A protein surface that mixes hydrophobic and charged side chains poses a double problem for a binder, which must cover the oily groups closely without stripping polar ones of water and leaving them unpaired. The target here, a YopX family protein from Brevibacillus, presented such a surface across helix, strands and loops.

Target sequence: MREIKFRAWDKEDKYMLDWEMIKIDVEYSLNQLLEMNRFDIMQFTGLYDMYANEVYESDVVKGHYWNAKGRNRIIGVVQYRGNQIVIAGVKQYQGIFVPLDPLCKVIGNIHENPDLLGV

The binder was a 122-residue nanobody, numbered sequentially along its chain rather than by an antibody convention.

Starting sequence: QVQLVESGGGSVQAGGSLRLSCAASGSTFSDFIFGWYRQAPGKQRELVAAITPSDRAFYADFVKGRFTISRDNAKNTVYLQMNSLKPEDTAVYYCKANLIGIPRYDDDANYWGQGTQVTVSS

Folding the sequences together gives this model.
């Protein structure tokens, strides 16, 4: 069964609010968080990395892709593209989009770790 | 590396009060989101209260204004004032810290205390 949950980046206070905090937030409902420009909302993908960490939209991961030279490593941002969940490569991997694999490792996210993006 | 030490637990009669403390060692205390969690025997650990660096507080519905979370940056300590205690509040209470700016999936990104027992007798 696919679990539906979110996390929210608070652009004013610069903190990630996890799903447990969002669920109990008496100041803002989920609908208010979705409508406010203050928050960037990220959805749980329903997928886990190689260490059983939950993988969310906008996570930065180390993953893999396959080409004529065999298996290669990629670092990129987890995104939804249509009905697929992909790694969108950053830095030297820009332009590469590959399916998220269960052997990936979450290393951060675009909000808490912008240096992982290179720019 | 941050270490968290909980204290202030103990036994109390229903209707009583306790104040839990979570002392943090290490730099950058002011940059953490702190949370108090509890776990009763055979139950899942659940969030009780959380506080951001800007002092925005979050409370689970089951505390209903009975608990107050606060932080003292000068003492590197987070508090949970628990009033009007009920037997169902009996659990081990844990302090958790999330460091901003370090990957939270690294072992060094999430810090838990060892817990302090709270027992509320009827």
């Amino acid at each position: 069964m696919r679990e539906i949950k979110f996390r929210a980046w608070d652009k004013e206070d610069k903190y990630m609010l996890d799903w447990e905090m969002i669920k109990i937030d008496v100041e803002y409902s989920l609908n208010q968080l979705l409508e406010m420009n203050r928050f960037d909302i990220m959805q749980f993908t329903g997928l886990y990395d190689m260490y059983a960490n939950e993988v969310y939209e906008s996570d930065v991961v180390k993953g893999h892709y396959w080409n004529a030279k065999g298996r290669n490593r990629i670092i990129g941002v987890v995104q939804y593209r249509g009905n697929q969940i992909v790694i969108a490569g950053v830095k030297q991997y820009q332009g590469i989009f590959v399916p998220l694999d269960p052997l990936c490792k979450v290393i951060g996210n675009i909000h808490e770790n912008p240096d992982l993006l290179g720019v | 590396q941050v270490q968290l030490v909980e204290s202030g637990g103990g036994s109390v009669q229903a209707g009583g009060s306790l104040r839990l403390s979570c002392a943090a060692s290490g730099s950058t205390f002011s940059d953490f989101i702190f949370g108090w969690y509890r776990q009763a025997p055979g139950k899942q650990r659940e969030l009780v209260a959380a506080i951001t660096p800007s002092d925005r507080a979050f409370y689970a519905d089951f505390v209903k204004g009975r608990f107050t979370i606060s932080r003292d940056n000068a003492k590197n300590t987070v508090y949970l004032q628990m009033n009007s205690l009920k037997p169902e509040d009996t659990a081990v209470y844990y302090c958790k810290a999330n460091l901003i700016g370090i990957p939270r999936y690294d072992d060094d990104a999430n810090y838990w205390g060892q817990g302090t027992q709270v027992t509320v007798s009827s």

All structures and effects on binding were computed, and none was tested by experiment. Each mutant was made from, and compared with, the best design so far, called the incumbent.

## Mutant 1: I33T

I33T replaced a hydrophobic CDR1 residue with a smaller, polar one. The starting design could not be placed reliably on the target, so Ile33 had no known partners. The variant was predicted to lose affinity and was dropped. Its placement was also uncertain, leaving the loss unexplained.

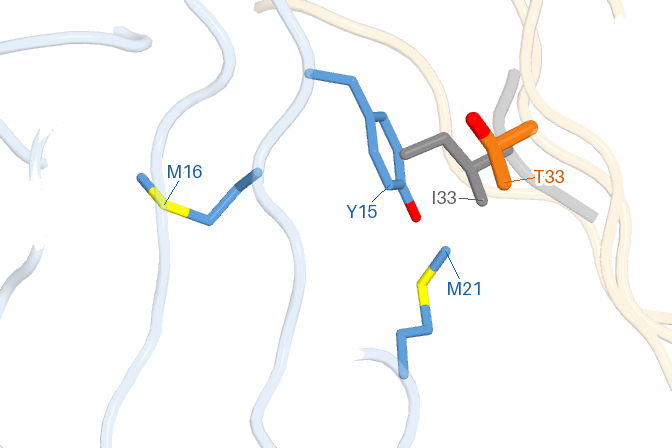
I33T near target Tyr15, Met16 and Met21, with the old side chain in gray, the new one in orange and target residues in blue. In every panel, a dashed line is a polar contact in that particular model; the text counts only contacts that most of the models share.

## Mutant 2: R104D

R104D reversed the charge of CDR3 residue Arg104, whose contacts were likewise unknown. The change decreased predicted affinity and was rejected. No dependable binding mode emerged to show why.

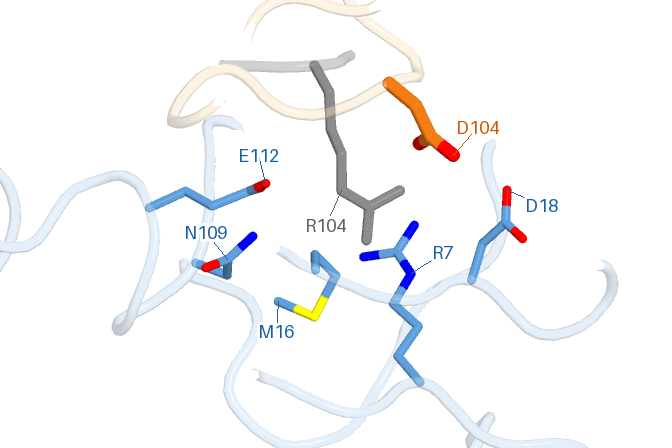
R104D near target Arg7, Met16, Asp18, Asn109 and Glu112.

## Mutant 3: P103F

P103F exchanged a rigid CDR3 proline, with no assignable partners, for an aromatic residue. The computed result was essentially no change in binding, and the starting design remained the incumbent. With neither complex well defined, the comparison revealed little about this position.

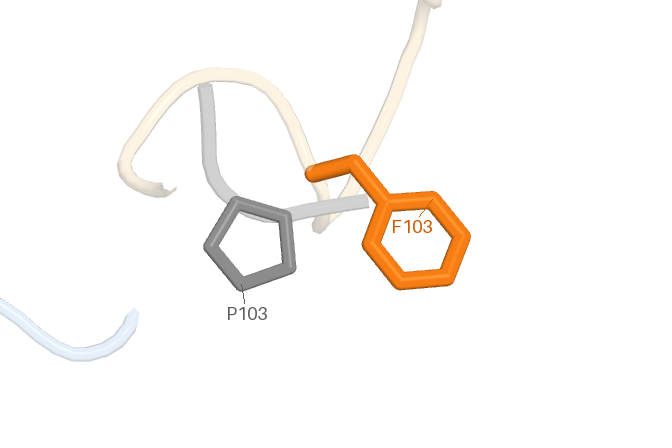
P103F, with the old binder superimposed on the new pose and no target residue close enough to draw.

## Mutant 4: I100V/R104A

I100V/R104A shortened two CDR3 side chains, neither with established contacts, and removed a positive charge. With both in place, modeled binding was stronger, and this mutant became the incumbent.

A credible complex now appeared, in which binder Val100 lay against target Tyr15 and Ala104 made no persistent contact. Smaller side chains may have let the loop settle against the surface, but neither mutation was tried alone, so the gain belonged to the pair.

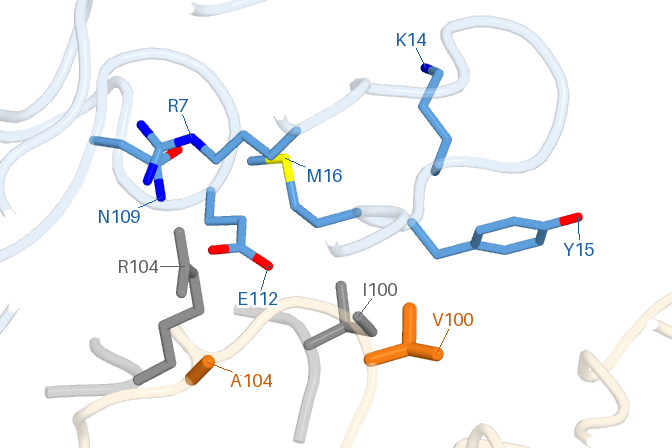
I100V/R104A near target Arg7, Lys14, Tyr15, Met16, Asn109 and Glu112.

## Mutant 5: F58M

F58M altered CDR2 residue Phe58, which nestled among target Leu17, Met21, Ile24 and Asp25. The mutation likely made the nanobody a looser binder, according to the model, and was discarded.

Met58 retained the other partners but missed Leu17, and binder Ser54 lost its hydrogen bond to target Tyr15. A flexible chain probably filled this largely hydrophobic patch less well than a flat ring.

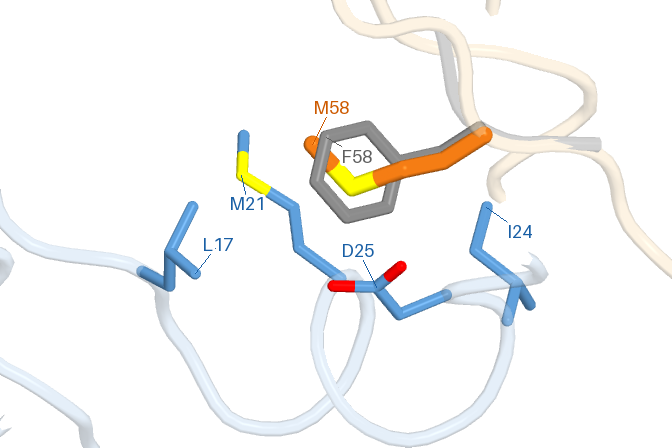
F58M beside target Leu17, Met21, Ile24 and Asp25.

## Mutant 6: F58K/P103N

F58K/P103N put a charge in place of the same Phe58 ring and an amide in place of Pro103, which rested against target Glu112 and Asn113. The variant was predicted to lose a great deal of affinity and was not kept.

It no longer docked convincingly. Burying lysine among hydrophobic groups could have been costly, as could loosening CDR3, and the two effects were inseparable.

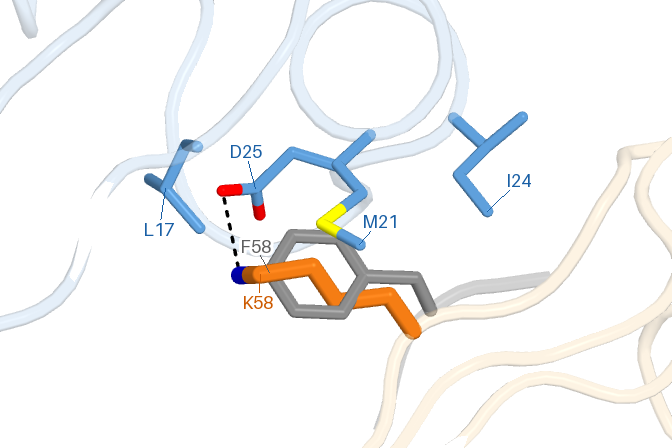
F58K, one of the paired mutations, beside target Leu17, Met21, Ile24 and Asp25.

## Mutant 7: P53V/P103K

P53V/P103K replaced two binder prolines: Pro53 of CDR2, which contacted target Tyr15, and Pro103, which contacted Glu112 and Asn113. Together the changes lowered computed affinity, so the incumbent stood.

The binding mode again became uncertain. Lysine might in principle have paired with Glu112, but no such pairing was established. Because proline restricts the backbone, either replacement may have disturbed the shape of its loop.

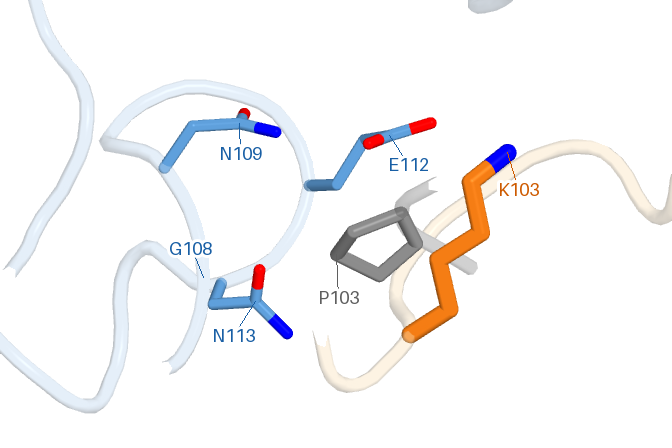
P103K, with the variant superimposed on the earlier pose near target Gly108, Asn109, Glu112 and Asn113.

## Mutant 8: Y105M

Y105M removed a CDR3 tyrosine that lay along target Asn53, Val106, Ile107 and Gly108 and hydrogen-bonded to the Gly108 backbone. The expected result was a loss of binding, and tyrosine was retained.

Met105 reached only Asn53 and Val106, and the hydrogen bond disappeared, although binder Pro103 gained contact with Gly108. Tyrosine probably suited this strand by offering both a broad face and a group able to bond with exposed backbone.

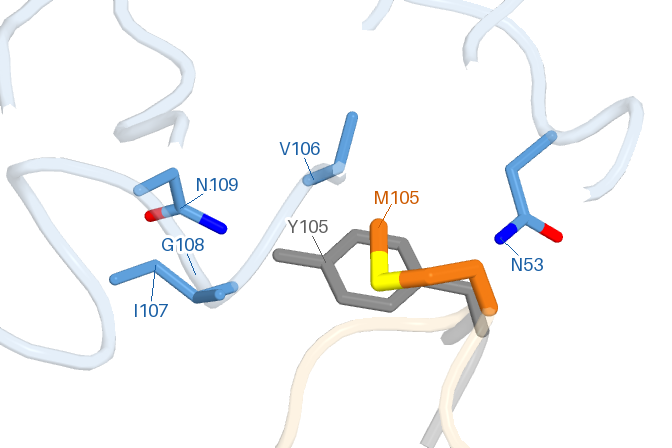
Y105M beside target Asn53, Val106, Ile107, Gly108 and Asn109.

## Mutant 9: A57T

A57T enlarged CDR2 residue Ala57, which had no consistent contact with the target. With threonine in place, predicted binding was stronger, and the mutation was carried forward.

Thr57 only grazed target Val26. Elsewhere, binder Ser54 gained contact with target Asp13, while binder Ala50 lost contact with target Met21. The benefit may therefore have been indirect, arising from a small repositioning of CDR2.

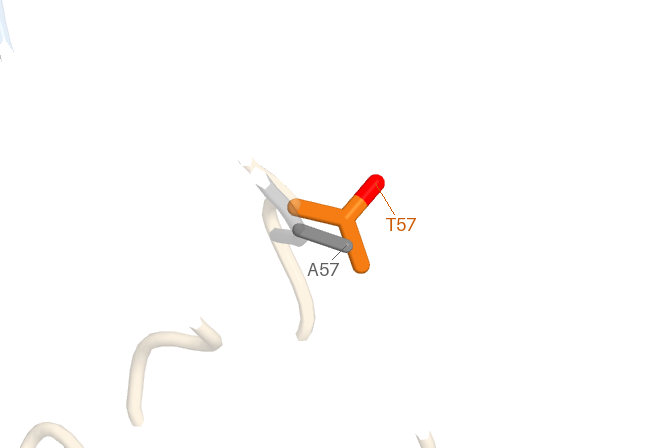
A57T, with no target residue close enough to draw.

## Mutant 10: F58Y

F58Y added a hydroxyl to the binder ring seated among target Leu17, Met21, Ile24 and Asp25. By the model's estimate, this made a far looser binder, and it was rejected.

No reliable pose survived. The patch may have offered neither room nor a suitable partner for the hydroxyl. Taken with the methionine result, this suggested a requirement for both the shape and the nonpolar character of phenylalanine.

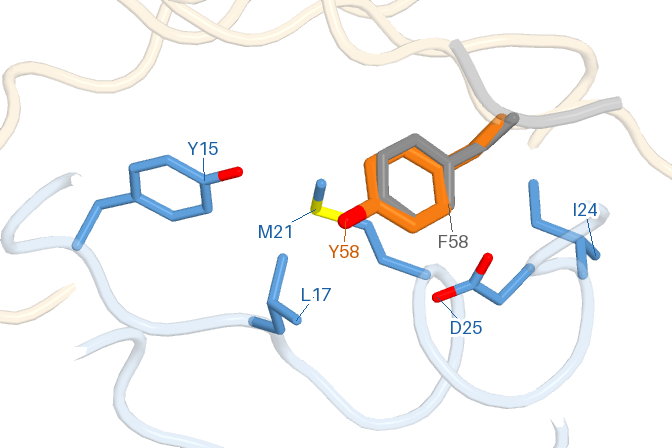
F58Y beside target Tyr15, Leu17, Met21, Ile24 and Asp25.

## Mutant 11: Y59F

Y59F removed the hydroxyl from neighboring Tyr59, whose backbone hydrogen-bonded to that of target Ile24. The variant gained predicted affinity and became the incumbent.

Phe59 preserved the backbone bond and also packed against target Val26. A less polar ring was plausibly a better match for that aliphatic side chain.

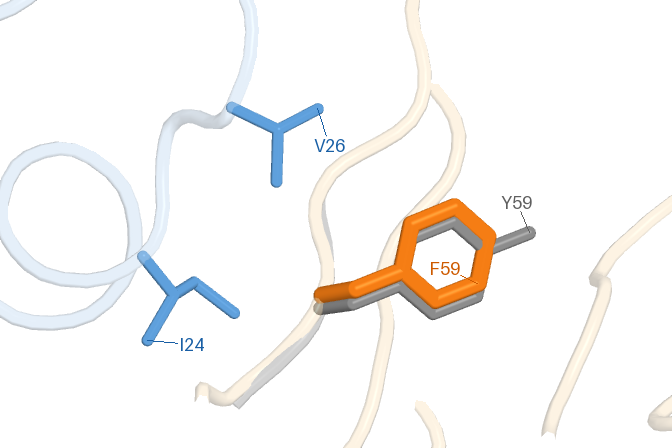
Y59F beside target Ile24 and Val26.

## Mutant 12: T52V

T52V exchanged a hydroxyl for a methyl group in CDR2, where Thr52 both touched and hydrogen-bonded to target Tyr15. The change decreased modeled affinity and was dropped.

Val52 still touched Tyr15 but could not form the bond. Binder Ser54 also lost its hydrogen bond to Tyr15 and its contact with Asp13. Since valine and threonine are nearly the same shape, the hydroxyl probably helped organize this polar network.

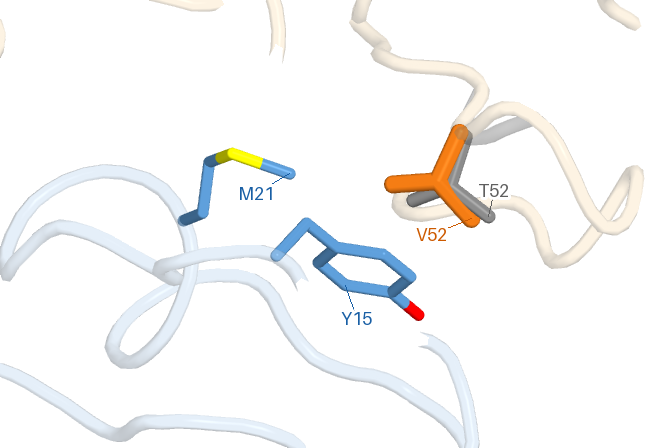
T52V beside target Tyr15 and Met21.

## Mutant 13: D31N/F59Y

D31N/F59Y neutralized CDR1 residue Asp31, which had no lasting target contact, and restored the hydroxyl to Phe59, the partner of target Ile24 and Val26. The predicted result was weaker binding, and neither mutation was kept.

Asn31 remained unengaged, while Tyr59 merely brushed Ile24 and Val26 and lacked the backbone bond. This agreed with the earlier preference for phenylalanine, although tyrosine had previously supported that bond and D31N may have contributed.

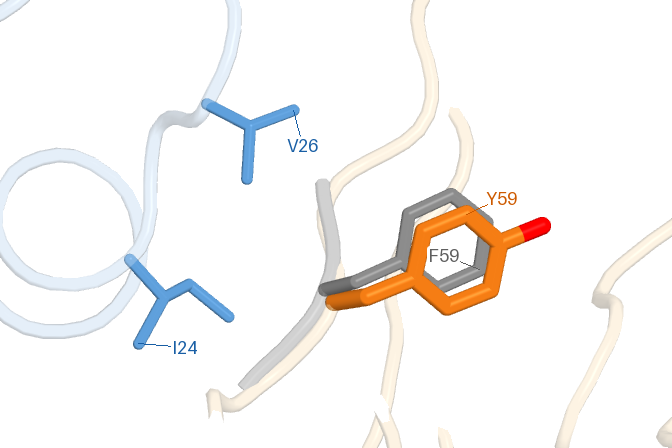
F59Y, one of the paired mutations, beside target Ile24 and Val26.

## Mutant 14: T52F/F58A

T52F/F58A placed a ring where Thr52 had bonded to target Tyr15 and removed the ring that contacted Leu17, Met21, Ile24 and Asp25. With both in place, computed binding was much weaker, and the incumbent stood.

Phe52 touched Tyr15 and Met21 without hydrogen bonding, and Ala58 reached only Ile24. Binder Ser54 lost its links to Asp13 and Tyr15, and binder Arg56 lost contact with target Tyr28. The new ring evidently could not offset the combined loss of hydrogen bonding and packing, though each mutation's share was unknown.

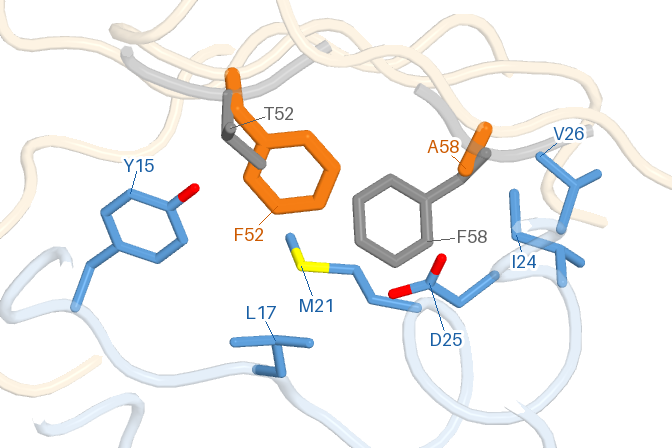
T52F/F58A beside target Tyr15, Leu17, Met21, Ile24, Asp25 and Val26.

## Mutant 15: D108N

D108N neutralized CDR3 residue Asp108, which did not steadily touch the target. The mutation was predicted to make the binder neither tighter nor looser and was not adopted.

Asn108 also stayed out of contact. Binder Pro103 picked up contact with target Asn113, and binder Tyr105 with target Ile107, without evident benefit. This charge appeared to matter little.

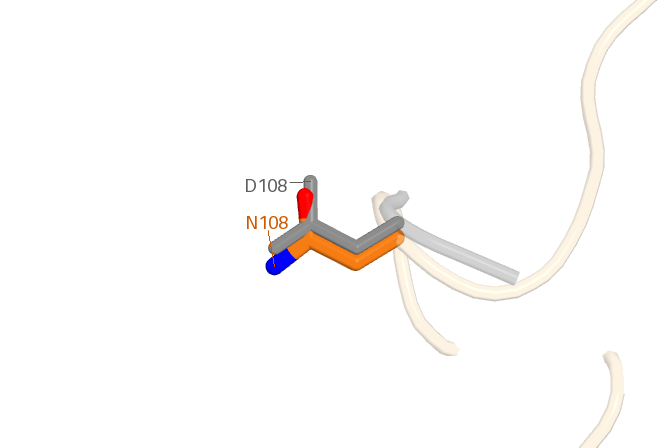
D108N, with no target residue close enough to draw.

## The resulting design

The best design was mutant 11, carrying A57T/Y59F/I100V/R104A. It was predicted to bind far better than the starting nanobody, although confidence in its interface was only moderate.

Final sequence: QVQLVESGGGSVQAGGSLRLSCAASGSTFSDFIFGWYRQAPGKQRELVAAITPSDRTFFADFVKGRFTISRDNAKNTVYLQMNSLKPEDTAVYYCKANLVGIPAYDDDANYWGQGTQVTVSS

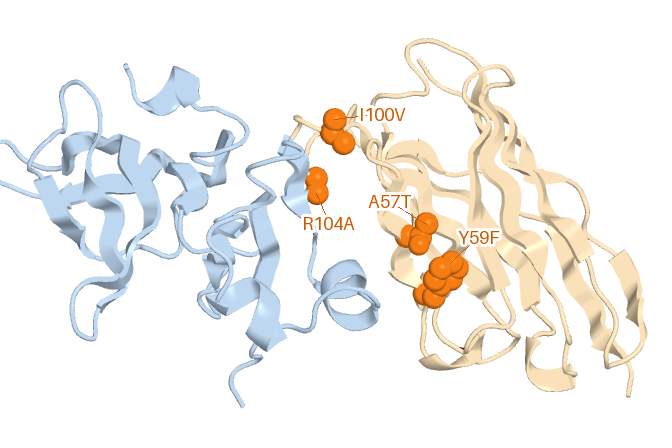
The final complex, with the target in pale blue, the binder in pale orange and side chains that differ from the start as orange spheres.

The predictions favored a hydrophobic center, with binder Phe58 against target Leu17, Met21 and Ile24, flanked by Ile33 and framework Leu47. Beside it, they favored phenylalanine at 59, covering target Val26 while its backbone bonded to Ile24, and threonine over alanine at 57.

Around target Tyr15, the modeled interface combined compact nonpolar residues, binder Pro53 and Val100, with small hydroxyl-bearing ones, Thr52 and Ser54, the latter also bonding to target Asp13. Binder Arg56 formed salt bridges with target Asp25 and Glu27, though it was never varied. In CDR3, tyrosine was preferred at 105, against target Val106 and the Gly108 backbone.

The predictions argued against a flexible or polar replacement for Phe58, removal of the Thr52 hydroxyl, and loss of the Tyr105 side chain. Less conclusively, they discouraged threonine at 33, aspartate at 104, and replacement of the prolines at 53 and 103.